The target is a DUF4116 domain-containing protein from Paraburkholderia.

Target sequence: MSNIETNIDWDDKKQVRSAVRKACVLHHASDRLKDDDDVALSAIRASPIQLIEVSERLKNDQEFLLKGIASQAKVYRYLTDAQKADEDFLIKALEVKPEVKKYITDELKREIGNTDPLKFLKARKLYEKLTPEIEQKYGIAPEYEPAKPRFKI

Starting minibinder sequence: NEKKEKVKRLIKRAEELLKEAKRKSNNEFVKIVARYLKAAKIKYKKGKVSDEDTIFLLSSLIAILKVMLE

All structures here are computed, and every effect on binding is a prediction drawn from them rather than a measurement.

The first mutant carries K43E. In the starting design, K43 of the binder's second helix lies against target Y138 and hydrogen-bonds to its backbone. Taken on its own, K43E appears in the prediction to disfavor binding, and the starting sequence remains the working design. The mutant cannot be placed reliably on the target. A plausible reason is that lysine can donate a hydrogen bond to a backbone carbonyl, whereas a charged glutamate cannot.

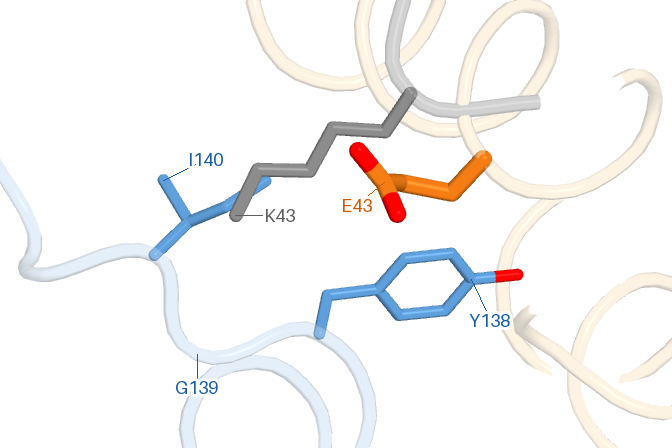
K43E beside target Y138, G139 and I140, with the old side chain in gray, the new one in orange and target residues in blue. In every panel, a dashed line is a polar contact in that particular model; the description keeps to bonds found in a majority of the models.

V33T alters a valine of the same helix that has no consistent contact with the target. Introduced into this binder, it is a predicted improvement, and the mutant becomes the working design. T33 hydrogen-bonds to target Y127, through its backbone as well. Binder Y36 gains contacts with target L130 and E135, while F29 and I32 leave target Y144. Threonine probably helps by supplying a polar partner for the tyrosine with almost no change in size.

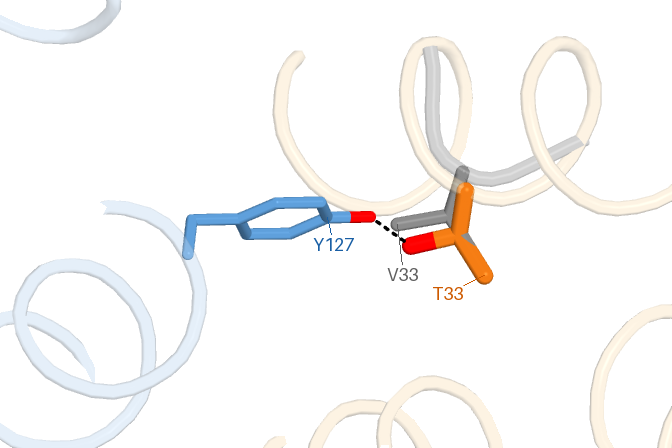
V33T and target Y127, with the old binder superposed on the new pose.

In I32M+V49W+E70S, the original I32 rests against target Y127 and F151, the loop residue V49 meets target Y138, and the backbone of the terminal E70 hydrogen-bonds to target K119. Due to these mutations, the predicted interaction is severely undermined, and they are discarded. No dependable pose emerges. Tryptophan may be too bulky for the valine's place, but its effect cannot be separated from the others.

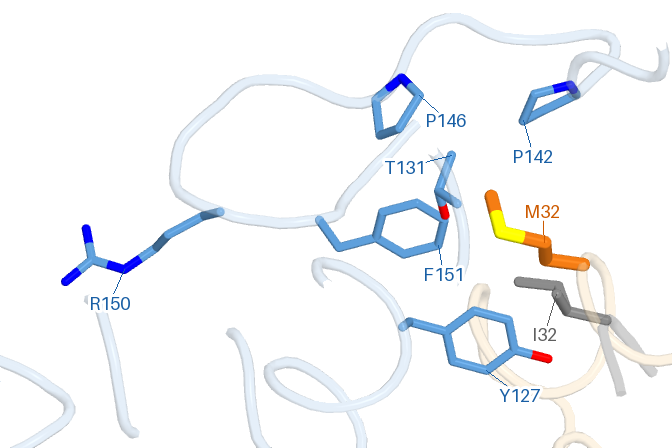
I32M among target Y127, T131, P142 and F151.

A40I+K43Q+V49L changes binder residues that all touch target Y138, A40 and K43 from the second helix and V49 from the following loop. Taken together, the mutations appear strongly to disfavor computed binding, so the working design stands. The mutant's position on the target is uncertain. Enlarging both alanine and valine could crowd the tyrosine, and glutamine also removes the lysine's charge.

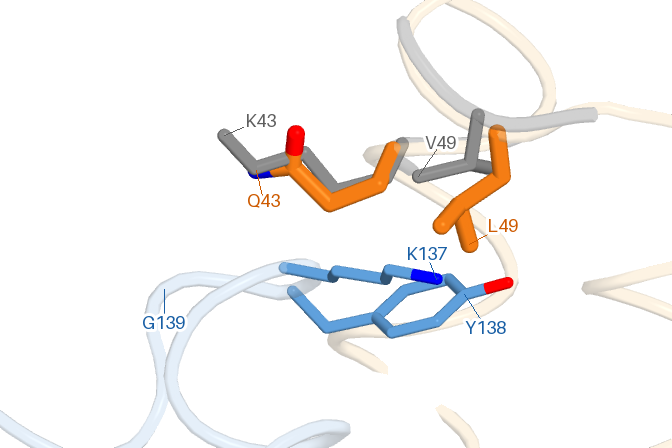
V49L and K43Q near target K137, Y138 and G139, with the mutant superposed on the earlier pose.

Y36M replaces a tyrosine of the second helix that contacts target Y127, L130, E135 and I140 and hydrogen-bonds to E135. Introduced into this binder, it is a predicted setback and is not retained. M36 touches target Y127, I134 and P142 but makes no hydrogen bond. The binder's third helix gains contacts at its far end, while T54, F56 and L57 lose contacts with target Y138, I134 and L130, respectively. In this sequence context, methionine may not make up for the ring and hydroxyl it replaces.

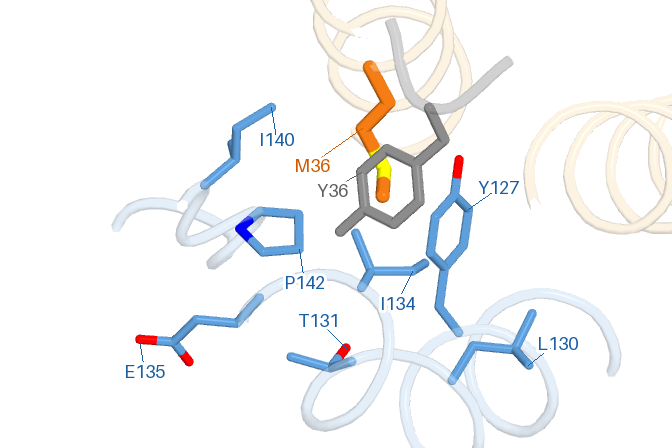
Y36M among target Y127, L130, I134, E135, I140 and P142.

I32D+R35K+V67R involves I32, beside target Y127 and F151; R35, which has no lasting target contact at this stage; and V67 of the third helix, against target K119 and K122. Due to this combination, the modelled interaction is greatly weakened, and the working design is unchanged. No trustworthy complex is obtained. Aspartate beside aromatic rings and arginine beside lysines are both plausible liabilities, though neither is tested alone.

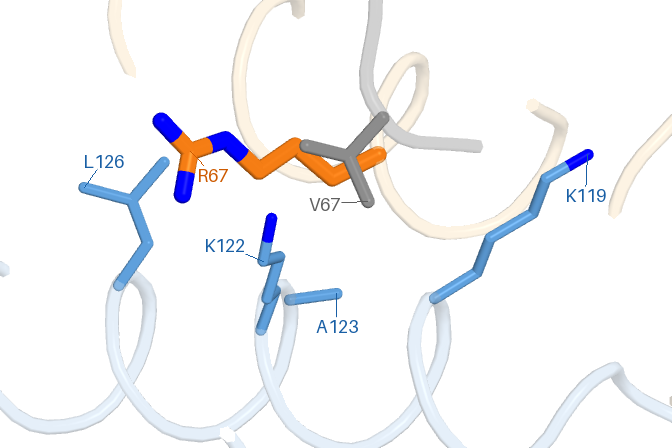
V67R near target K119, K122, A123 and L126.

K43V+V67Y+E70Q reaches both ends of the interface, where K43 meets target Y138, V67 meets target K119 and K122, and the E70 backbone bonds to K119. Taken as a set, the mutations are predicted to disfavor binding heavily and are dropped. The pose is unresolved. Valine lacks the lysine's reach and tyrosine may overfill position 67, but either explanation is conjecture.

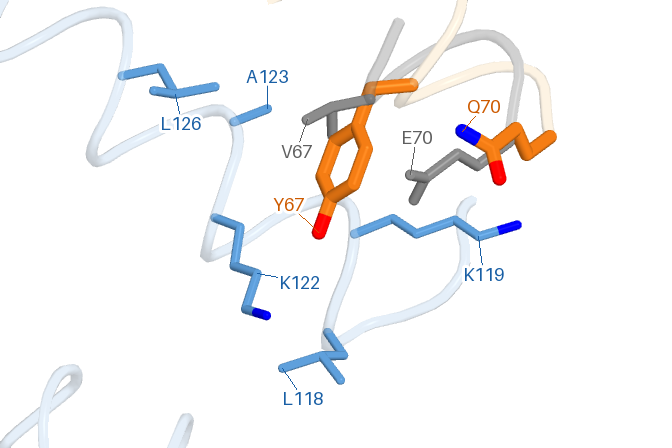
V67Y and E70Q near target L118, K119, K122, A123 and L126.

In Y36E+V49T+I64V, Y36 initially contacts target Y127, L130, E135 and I140, V49 contacts target Y138, and I64 of the third helix contacts target L126 and Y127. Introduced into this binder, the trio is a large predicted setback and is set aside. The mutant finds no convincing placement. Y36E is a reasonable suspect, since it would put a negative charge among hydrophobic side chains and close to target E135.

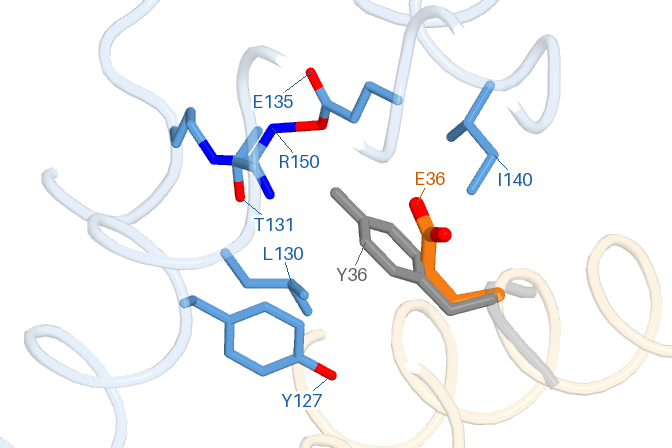
Y36E near target Y127, L130, E135 and I140, with the mutant superposed on the earlier pose.

E28N+I32F+S60F alters E28, which has no regular target partner; I32, next to target Y127 and F151; and S60 of the third helix, next to target L130. Due to these substitutions, the computed interaction is badly undermined, and none is kept. Without a reliable pose the cause stays open, although the added phenyl rings may need more room than the interface offers.

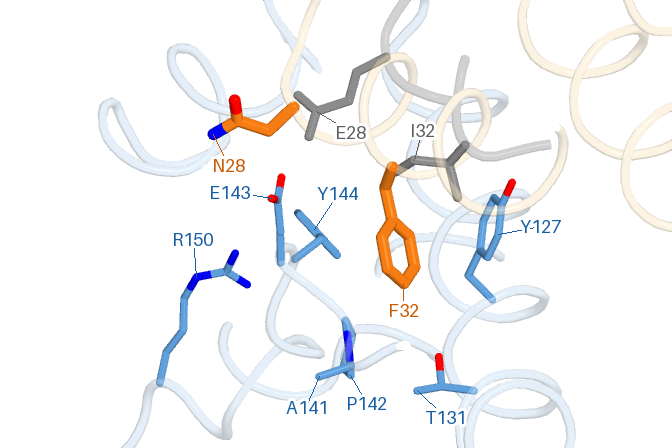
I32F and E28N near target Y127, T131, P142 and Y144.

In F29E+I64Y+L69Y, F29 of the second helix starts out against target F120, A123, R124, Y127 and F151. I64 meets target L126 and Y127, and L69 only grazes target K119. Taken together, the mutations appear in the model to disfavor binding sharply, leaving the working design as it is. No well-defined complex results. Burying glutamate in a largely nonpolar patch is probably costly, and tyrosine may also crowd position 64.

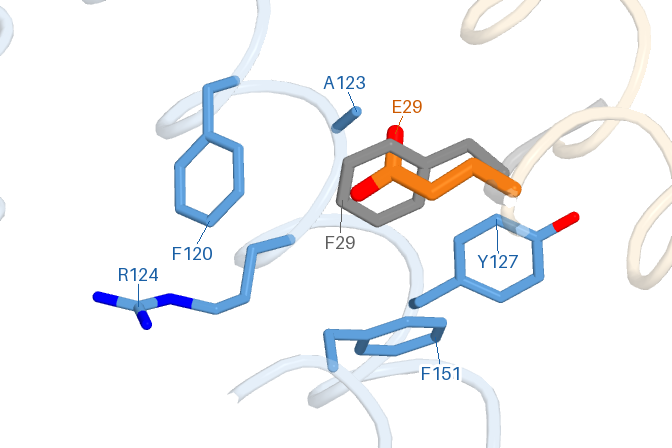
F29E near target F120, A123, R124, Y127 and F151, with the mutant superposed on the earlier pose.

F29L+I32K+A39G lies wholly in the second helix. It changes that same phenylalanine, the isoleucine beside target Y127 and F151, and an alanine touching target I140. Introduced into this binder, the set is a predicted improvement and yields a new working design. The pose shifts. L29 keeps target F120, A123, R124 and Y127 but not F151, K32 lies along target Y127 and P142, and G39 only brushes target I140. Binder S25 gains a hydrogen bond to the backbone of target N114 and N27 meets target F120, while Y36 loses target L130 and E135. Leucine preserves nonpolar character and lysine offers a long aliphatic stem, which may suit the new seating, but no mutation can be credited individually.

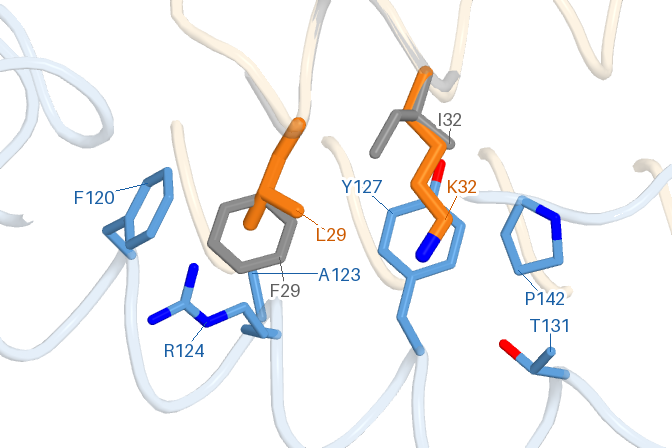
F29L and I32K with target F120, A123, R124, Y127 and P142, the old binder superposed on the new pose.

In R35K+A63L+I64A, R35 begins with a salt bridge to target E145, A63 is in slight contact with target L126, and I64 rests against target L126 and Y127. Due to these changes, the predicted interaction is strongly undermined, and they are not adopted. K35 loses the salt bridge and merely skims target E143. L63 now meets L126, but A64 retains only Y127, and binder T33 loses its backbone hydrogen bond to that tyrosine. Bulk added at position 63 may be a poor substitute for bulk removed at 64.

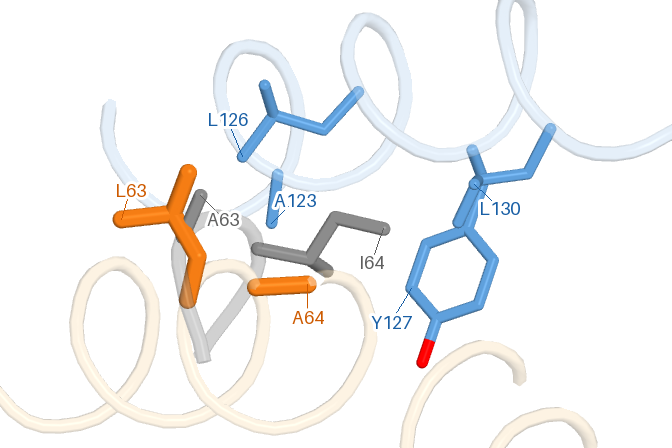
I64A and A63L beside target A123, L126, Y127 and L130.

D53E lengthens an aspartate of the third helix that lies against target K137 and forms a salt bridge with it. Taken on its own, it is predicted to disfavor binding greatly and is rejected. E53 contacts target Y138 instead, including a hydrogen bond from its backbone, and binder F56 loses target E133. Because the charge is conserved, side-chain length is the likely issue, although the contacts hardly explain so large an effect.

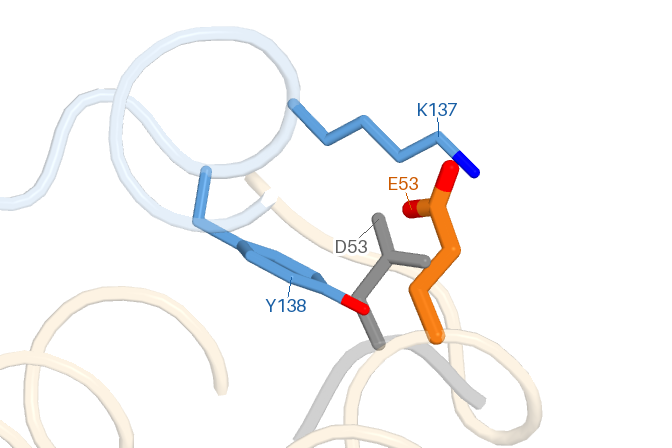
D53E beside target K137 and Y138.

K24L+A63V+I64V changes K24 of the first helix, which lightly touches target N114, together with A63, at the edge of target L126, and I64, against L126 and Y127. Introduced into this binder, it is a neutral change for predicted binding, so the working design stays. L24 and V63 remain peripheral, and V64 keeps both partners. Gains at binder F56 and S60 accompany losses at L29, T33 and E70. Valine seems large enough for position 64, which suggests that I64V is not the main fault in Y36E+V49T+I64V.

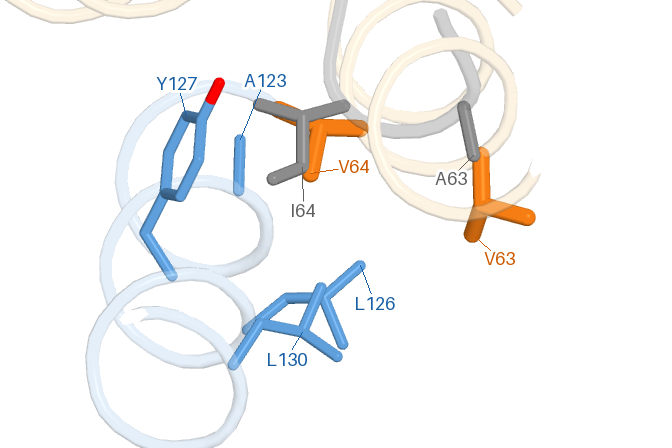
I64V and A63V beside target A123, L126, Y127 and L130.

In Y36M+L57I+V67T, Y36 now contacts target Y127, I134, I140 and P142 and hydrogen-bonds to the I140 backbone. On the third helix, L57 meets target I134 and Y138, and V67 meets target K122 and A123. Due to these mutations, the predicted interaction is greatly reinforced, and the mutant becomes the working design. M36 settles among target T131, I134, I140, A141 and P142, while I57 and T67 keep their predecessors' partners. Binder D53 gains a hydrogen bond to target Y138 and R35 reaches target P142, although T33 no longer bonds to Y127. Since Y36M alone is unfavorable in the earlier background, flexible methionine may fit only with the shifted pose or its new companions, or those companions may supply the gain.

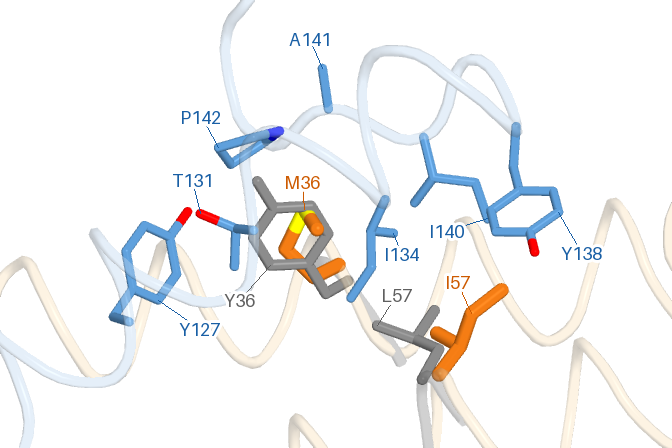
Y36M and L57I among target Y127, T131, I134, Y138, I140, A141 and P142.

R35K shortens an arginine that now lies against target P142 and E143. Taken on its own, it appears binding-neutral in the prediction and is not carried forward. K35 keeps only P142, while binder M36 gains target E135. Either long, basic side chain seems adequate here, in a pose where the arginine forms no salt bridge.

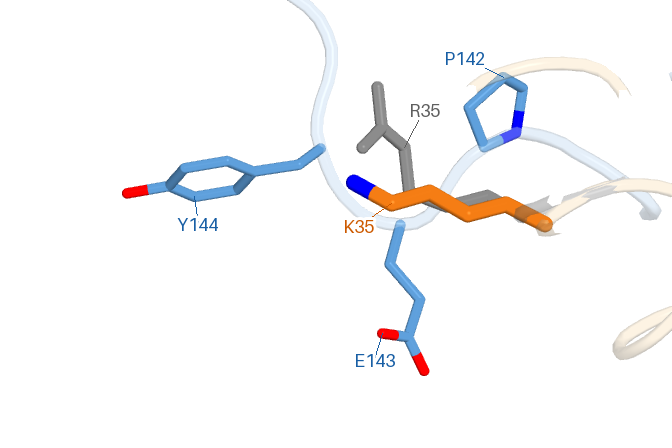
R35K beside target P142, E143 and Y144.

The best design overall therefore carries F29L+I32K+V33T+Y36M+A39G+L57I+V67T. It is predicted to bind far better than the starting design, with a confidently modelled interface.

Final sequence: NEKKEKVKRLIKRAEELLKEAKRKSNNELVKKTARMLKGAKIKYKKGKVSDEDTIFILSSLIAILKTMLE

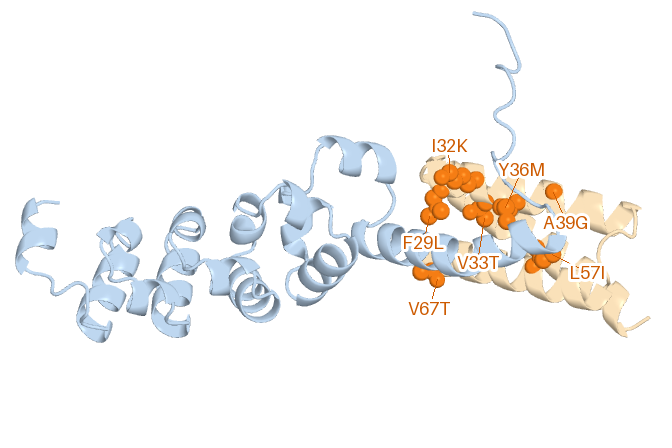
The final complex, with the target in pale blue, the binder in pale orange and the side chains that differ from the start as orange spheres.

Against this target, the predictions favor moderately sized nonpolar side chains on the binder's second and third helices. L29 covers target F120, A123, R124 and Y127; M36 lies among target I134, I140 and P142; I57 meets target I134 and Y138; and isoleucine or valine at 64 covers target L126 and Y127. These preferences come from combined mutations, and that for methionine depends on context. Small residues at 60 and 67 complete the surface, lysine at 32 and arginine or lysine at 35 lie along target P142, and threonine at 33 is favorable when introduced, although its hydrogen bonds do not persist.

Polar contacts hold the ends. Binder S25 and N27 hydrogen-bond to the backbone of target I112, while K43, V49 and D53 surround target Y138, where the predictions favor keeping the lysine and the short aspartate. Glutamate at 43 or 53 is disfavored even alone. With less certainty, because they are tested only in combination, the predictions also argue against acidic residues at 29, 32 and 36, alanine at 64, and larger side chains at 40, 49, 60, 64 and 67.